# Reading an interface: a minibinder for a Sphingomonas YozE domain

Our target is a YozE SAM-like domain-containing protein from an unclassified Sphingomonas: MPFGRWLLTQRDRGDWVDGIADAARADRTFPKDGDPEAVRGHLRKQQADGDAFAAIDDAESDWMAA

We start from this 88-residue minibinder: SNLSERDFRRAAYSIGIRLKKQGHPEAVERVYRAQESLASPEERLRLVFRFVEAALPSREAVRELLADVARAVPSPAFQRLVREYLAA

The site on the target is rich in aspartate. A loop runs from D12 through R13 and G14 to D15, and helices supply W16, D18, D51, A54, D57 and D58. The binder faces it with its first helix. Every structure and outcome here is computed, and nothing has been measured.

Mutations are always in the binder, and we compare each variant with the current lead, initially the starting design.

## The face of the first helix

We begin with R6→H, R10→W and A72→E. Both arginines lie against the target's W16 and form salt bridges with its D58, and R6 also hydrogen-bonds to the backbone of its A54. A72, in the fourth helix, grazes the target loop. What these mutations do to predicted binding is weaken it greatly. No reliable pose emerges. Losing positive charge and adding negative charge plausibly suits this acidic site poorly.

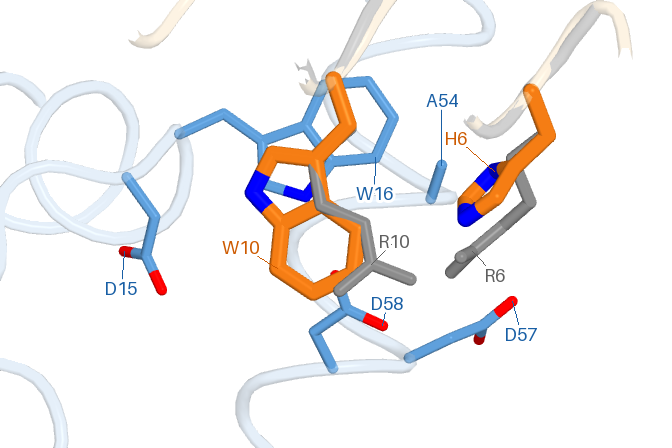
R6→H and R10→W overlaid on the lead's pose near target W16, A54 and D58, with old side chains gray, new ones orange and target residues blue. Throughout, dashed lines are the polar contacts of just the one model drawn; the description keeps to bonds found in a majority of the models.

Next, R10→T comes with R18→Q. R10 reaches the target's W16 and D58, while R18 rests on its G14 and hydrogen-bonds to that backbone. We drop this variant, as it is predicted to bind far worse. The model cannot place it confidently, and either shorter, neutral side chain could be responsible.

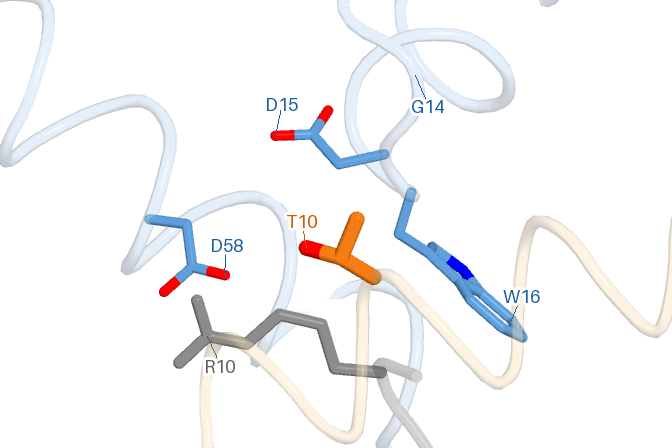
R10→T near target G14, D15, W16 and D58.

Now we pair R10→W with I17→E, changing the arginine that bridges to target D58 and an isoleucine that sits on target G14. The computed verdict is a severely impaired binder, with no dependable pose. Tryptophan cannot form a salt bridge, and glutamate may be repelled by nearby aspartates.

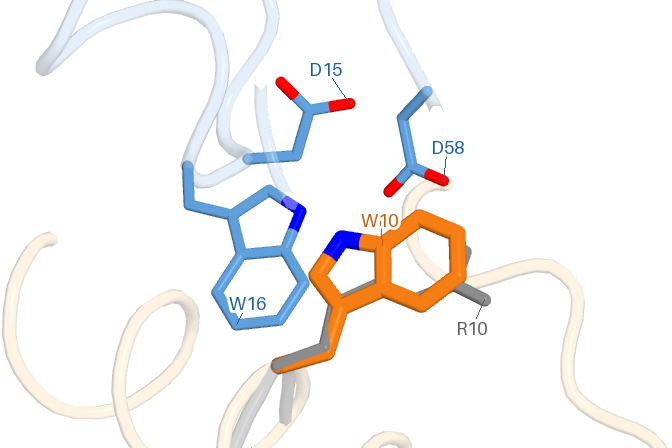
R10→W overlaid on the lead's pose, near target D15, W16 and D58.

Take R9→Y, Y13→L and I17→K together. R9 pairs with the target's D51, Y13 lies against its D15 and W16, and I17 covers its G14. This combination likely disfavors complex formation, and strongly. The pose becomes uncertain. Apparently a new positive charge at 17 cannot make up for what is removed.

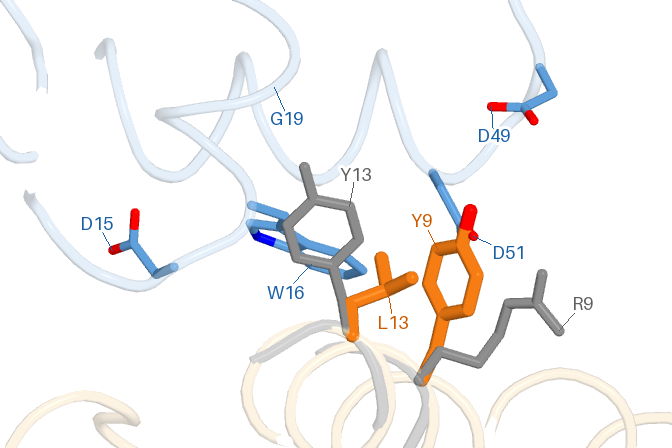
Y13→L and R9→Y overlaid on the lead's pose, near target D15, W16 and D51.

With R9→E and I17→L, we again alter the partners of target D51 and G14. The predicted effect is to weaken binding sharply, leaving no settled pose. Putting glutamate opposite aspartate is the obvious suspect, although leucine goes untested alone.

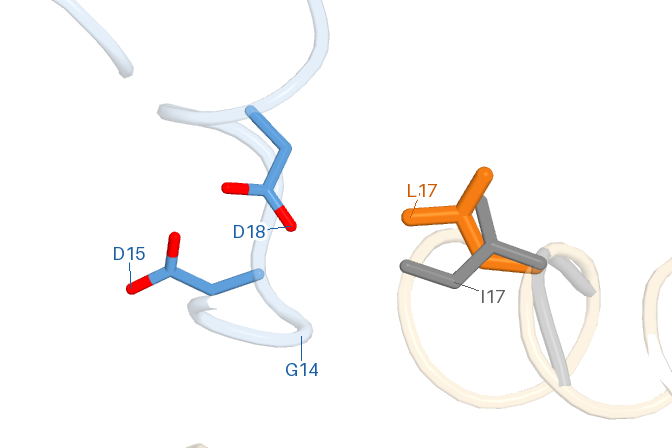
I17→L overlaid on the lead's pose, near target G14, D15 and D18.

## The supporting helices

F51→Q and A70→S lie in the binder's third and fourth helices, where neither residue keeps contact with the target. The prediction is essentially no gain and no loss, so the current lead stays. The replacements also stay clear of the target, which may explain the tolerance.

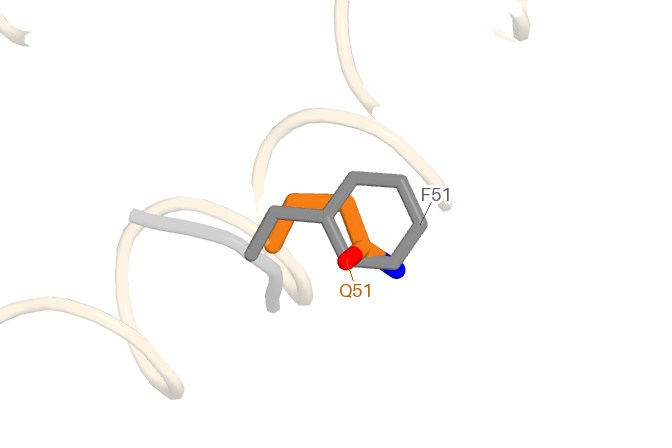
F51→Q, with no target residue close enough to draw.

## Opposite the target's loop and aspartates

Here is R18→L alone, at the arginine that touches and hydrogen-bonds to target G14. Our computed verdict is a much poorer binder, without a trustworthy pose. Leucine has no side-chain hydrogen-bond donor, so that backbone interaction probably matters, perhaps along with the charge.

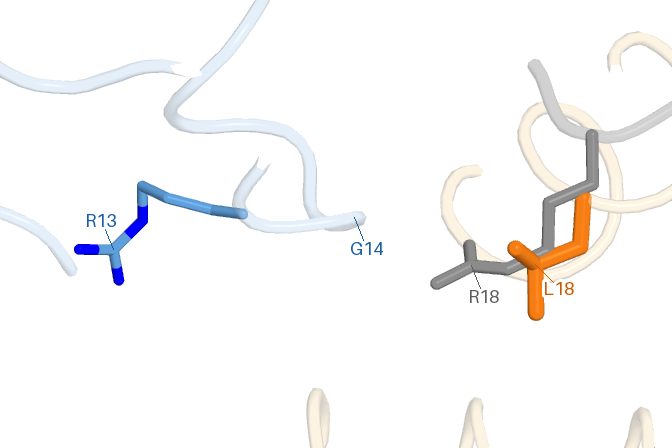
R18→L near target R13 and G14.

R10→Q, also alone, replaces the residue spanning target W16 and D58. It likely disfavors the complex by a wide margin, and no convincing placement survives. Glutamine is polar but shorter and uncharged, suggesting that this position needs arginine's reach, its charge or both.

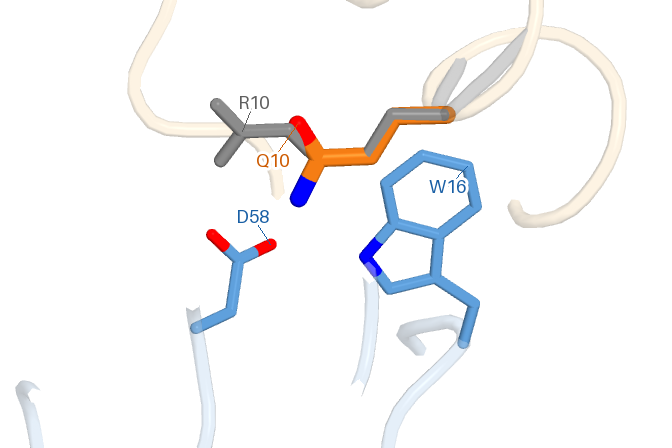
R10→Q overlaid on the lead's pose, near target W16 and D58.

Then come R9→K and R10→L, at the salt bridges to target D51 and D58 respectively. Together they greatly weaken modelled binding, and the pose is unresolved. Lysine keeps the charge at 9, but losing R10 could explain everything, so we cannot judge the lysine.

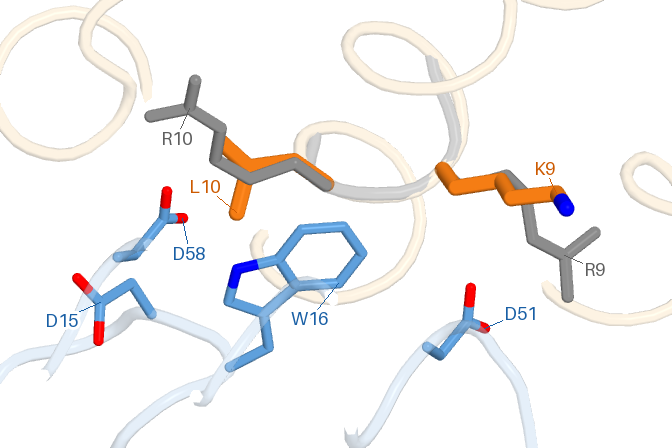
R10→L and R9→K overlaid on the lead's pose, near target W16, D51 and D58.

Y13→H changes the ring lying against the target's D15 and W16. This one is a keeper: it is predicted to bind better and becomes the current lead. H13 retains W16, gives up D15, and now touches and hydrogen-bonds to target D51, while the binder's I17 picks up D15. The smaller ring probably helps by combining aromatic packing with a well-placed donor for the aspartate.

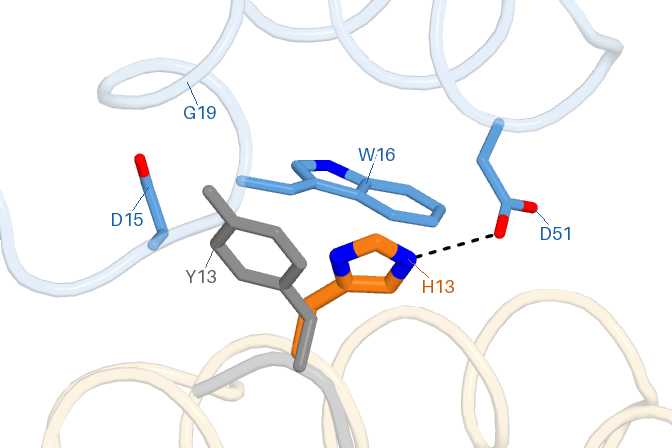
Y13→H among target D15, W16, G19 and D51.

## Around the edges of the interface

L56→F sits in a binder loop, where the leucine has no lasting target contact. The verdict, by prediction, is a badly impaired binder. No reliable pose remains, and the contacts do not tell us why.

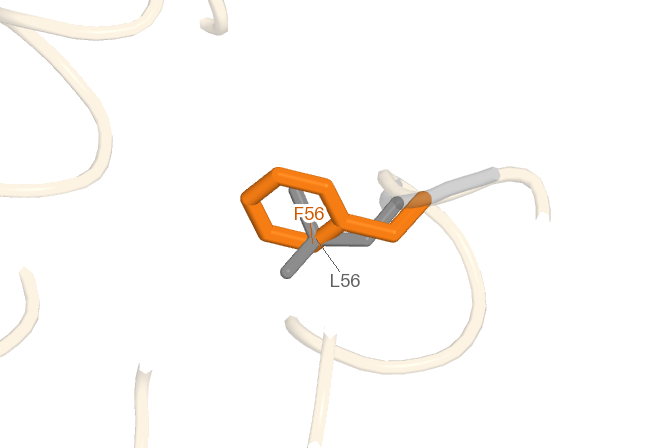
L56→F overlaid on the lead's pose, with no target residue near enough to show.

Now consider R9→V with K21→H. In the current lead, R9 lies against target W16 and D51 and forms a salt bridge with the latter. K21, farther along the helix, has no steady partner. The pair likely works heavily against complex formation. We get no firm pose, plausibly because valine cannot reach or neutralize D51, though both mutations remove positive charge.

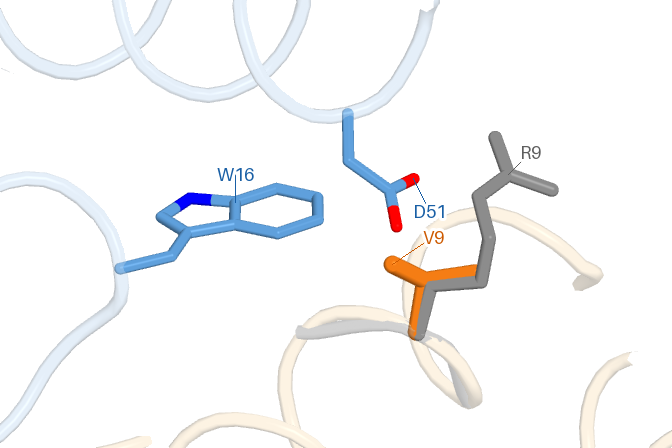
R9→V overlaid on the lead's pose, near target W16 and D51.

The next variant combines Q35→M, L45→A and A70→S. Q35, in the second helix, just brushes target D51, and the other two make no regular target contact. Their expected effect is to strengthen binding, and we carry all three forward. M35 still only brushes D51, and A45 and S70 remain off the interface. The contacts neither explain the gain nor single out a mutation.

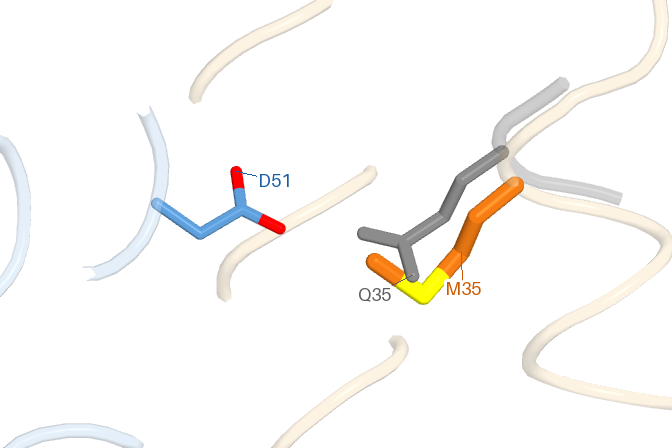
Q35→M beside target D51.

## The arginines facing W16 and D58

We try R6→E, R10→Q and R18→F. R6 and R10 engage the target's W16 and D58, R6 also bonds to its A54 backbone, and R18 bonds to its G14. We set this variant aside, with far worse predicted binding and no credible pose. It removes arginines already shown to be sensitive and probably adds repulsion near D58.

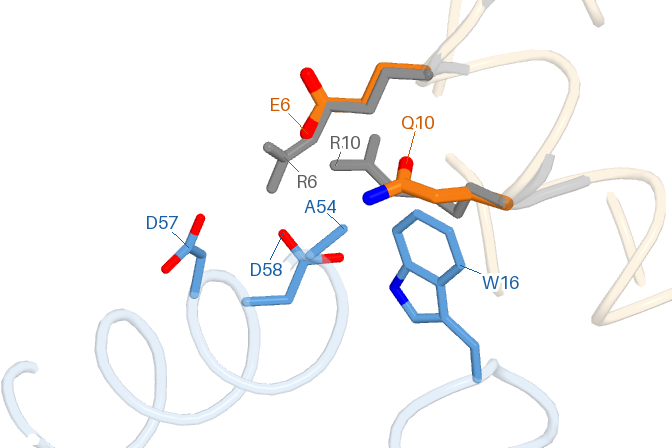
R6→E and R10→Q overlaid on the lead's pose, near target W16, A54, D57 and D58.

R6→H by itself tests the residue touching target W16, A54 and D58. The computed verdict is a weaker binder. H6 still rests on W16, but the backbone hydrogen bond and salt bridge disappear. We can infer that packing alone does not replace arginine's polar interactions.

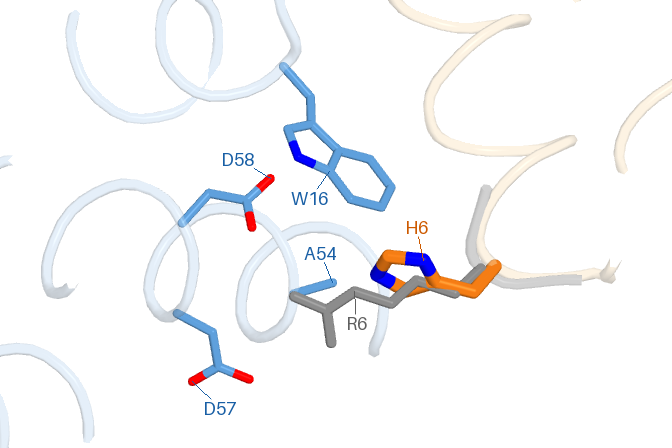
R6→H near target W16, A54, D57 and D58.

R6→Y, R10→I and M35→F replace both partners of target D58 and the methionine skimming target D51. They likely disfavor complex formation severely. The model finds no assured pose, presumably because these uncharged side chains cannot compensate D58.

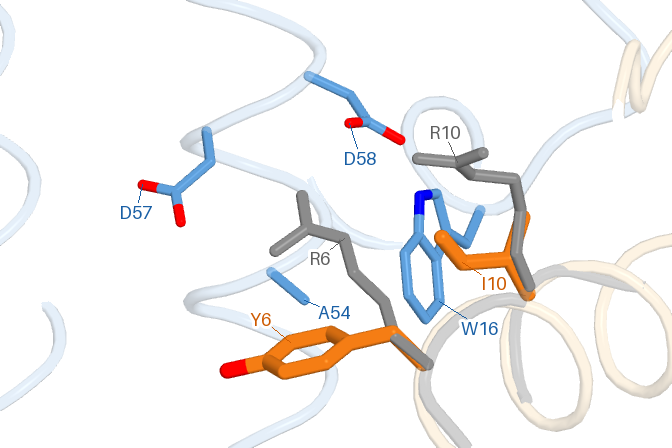
R6→Y and R10→I overlaid on the lead's pose, near target W16, A54, D57 and D58.

## The fourth helix and a binder loop

We combine L56→F with A72→I. L56 has no steady target contact, and A72 lightly touches target G14. We keep this variant, which is predicted to bind better, as the current lead. I72 now packs against target D15, while F56 stays off the interface. The larger side chain at 72 may fill space beside the loop, but it is never tested alone. Remember that L56→F fared far worse by itself in an earlier lead, so its effect may depend on context.

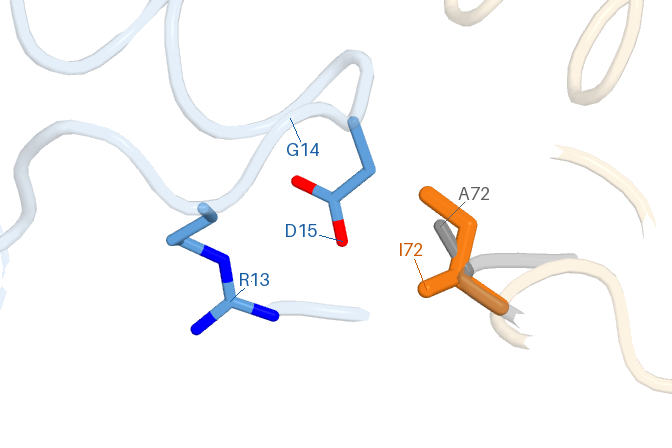
A72→I beside target R13, G14 and D15.

## What this target wants

The best design overall carries Y13→H, Q35→M, L45→A, L56→F, A70→S and A72→I: SNLSERDFRRAAHSIGIRLKKQGHPEAVERVYRAMESLASPEERARLVFRFVEAAFPSREAVRELLADVSRIVPSPAFQRLVREYLAA

Its predicted binding is far better than the starting design's, and its modelled interface is confident.

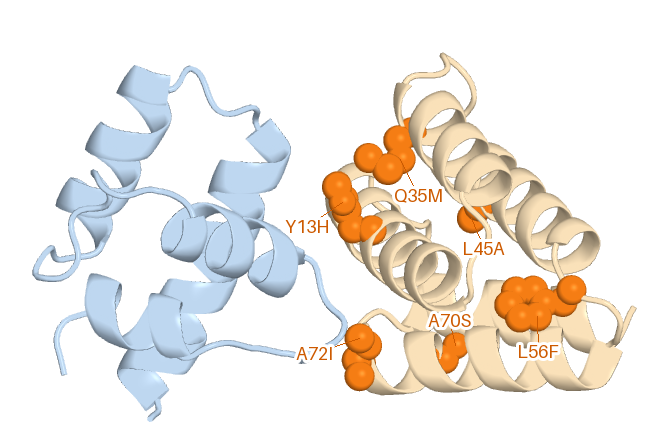
The final complex, with the target pale blue, the binder pale orange and side chains that differ from the start as orange spheres.

The predictions favor a positively charged first helix. Keep arginine at binder positions 6 and 10 for target D58, with R6 also bonding to the A54 backbone and R10 covering W16. Keep R18 for the target's G14 backbone. R9 pairs with target D51, though it is only ever changed alongside other residues. At 13, histidine is favored over tyrosine, touching target W16 and hydrogen-bonding to D51.

Along the target loop, the final model has binder S14 bonding to the G14 backbone, K21 pairing with D12, I17 packing on G14 and D15, and I72 on D15. None of these is tested in isolation.

The predictions argue against trading the interface arginines for neutral side chains, and probably against acidic residues facing this site. Positions away from the target deserve care too, since changing them can shift predicted binding in either direction.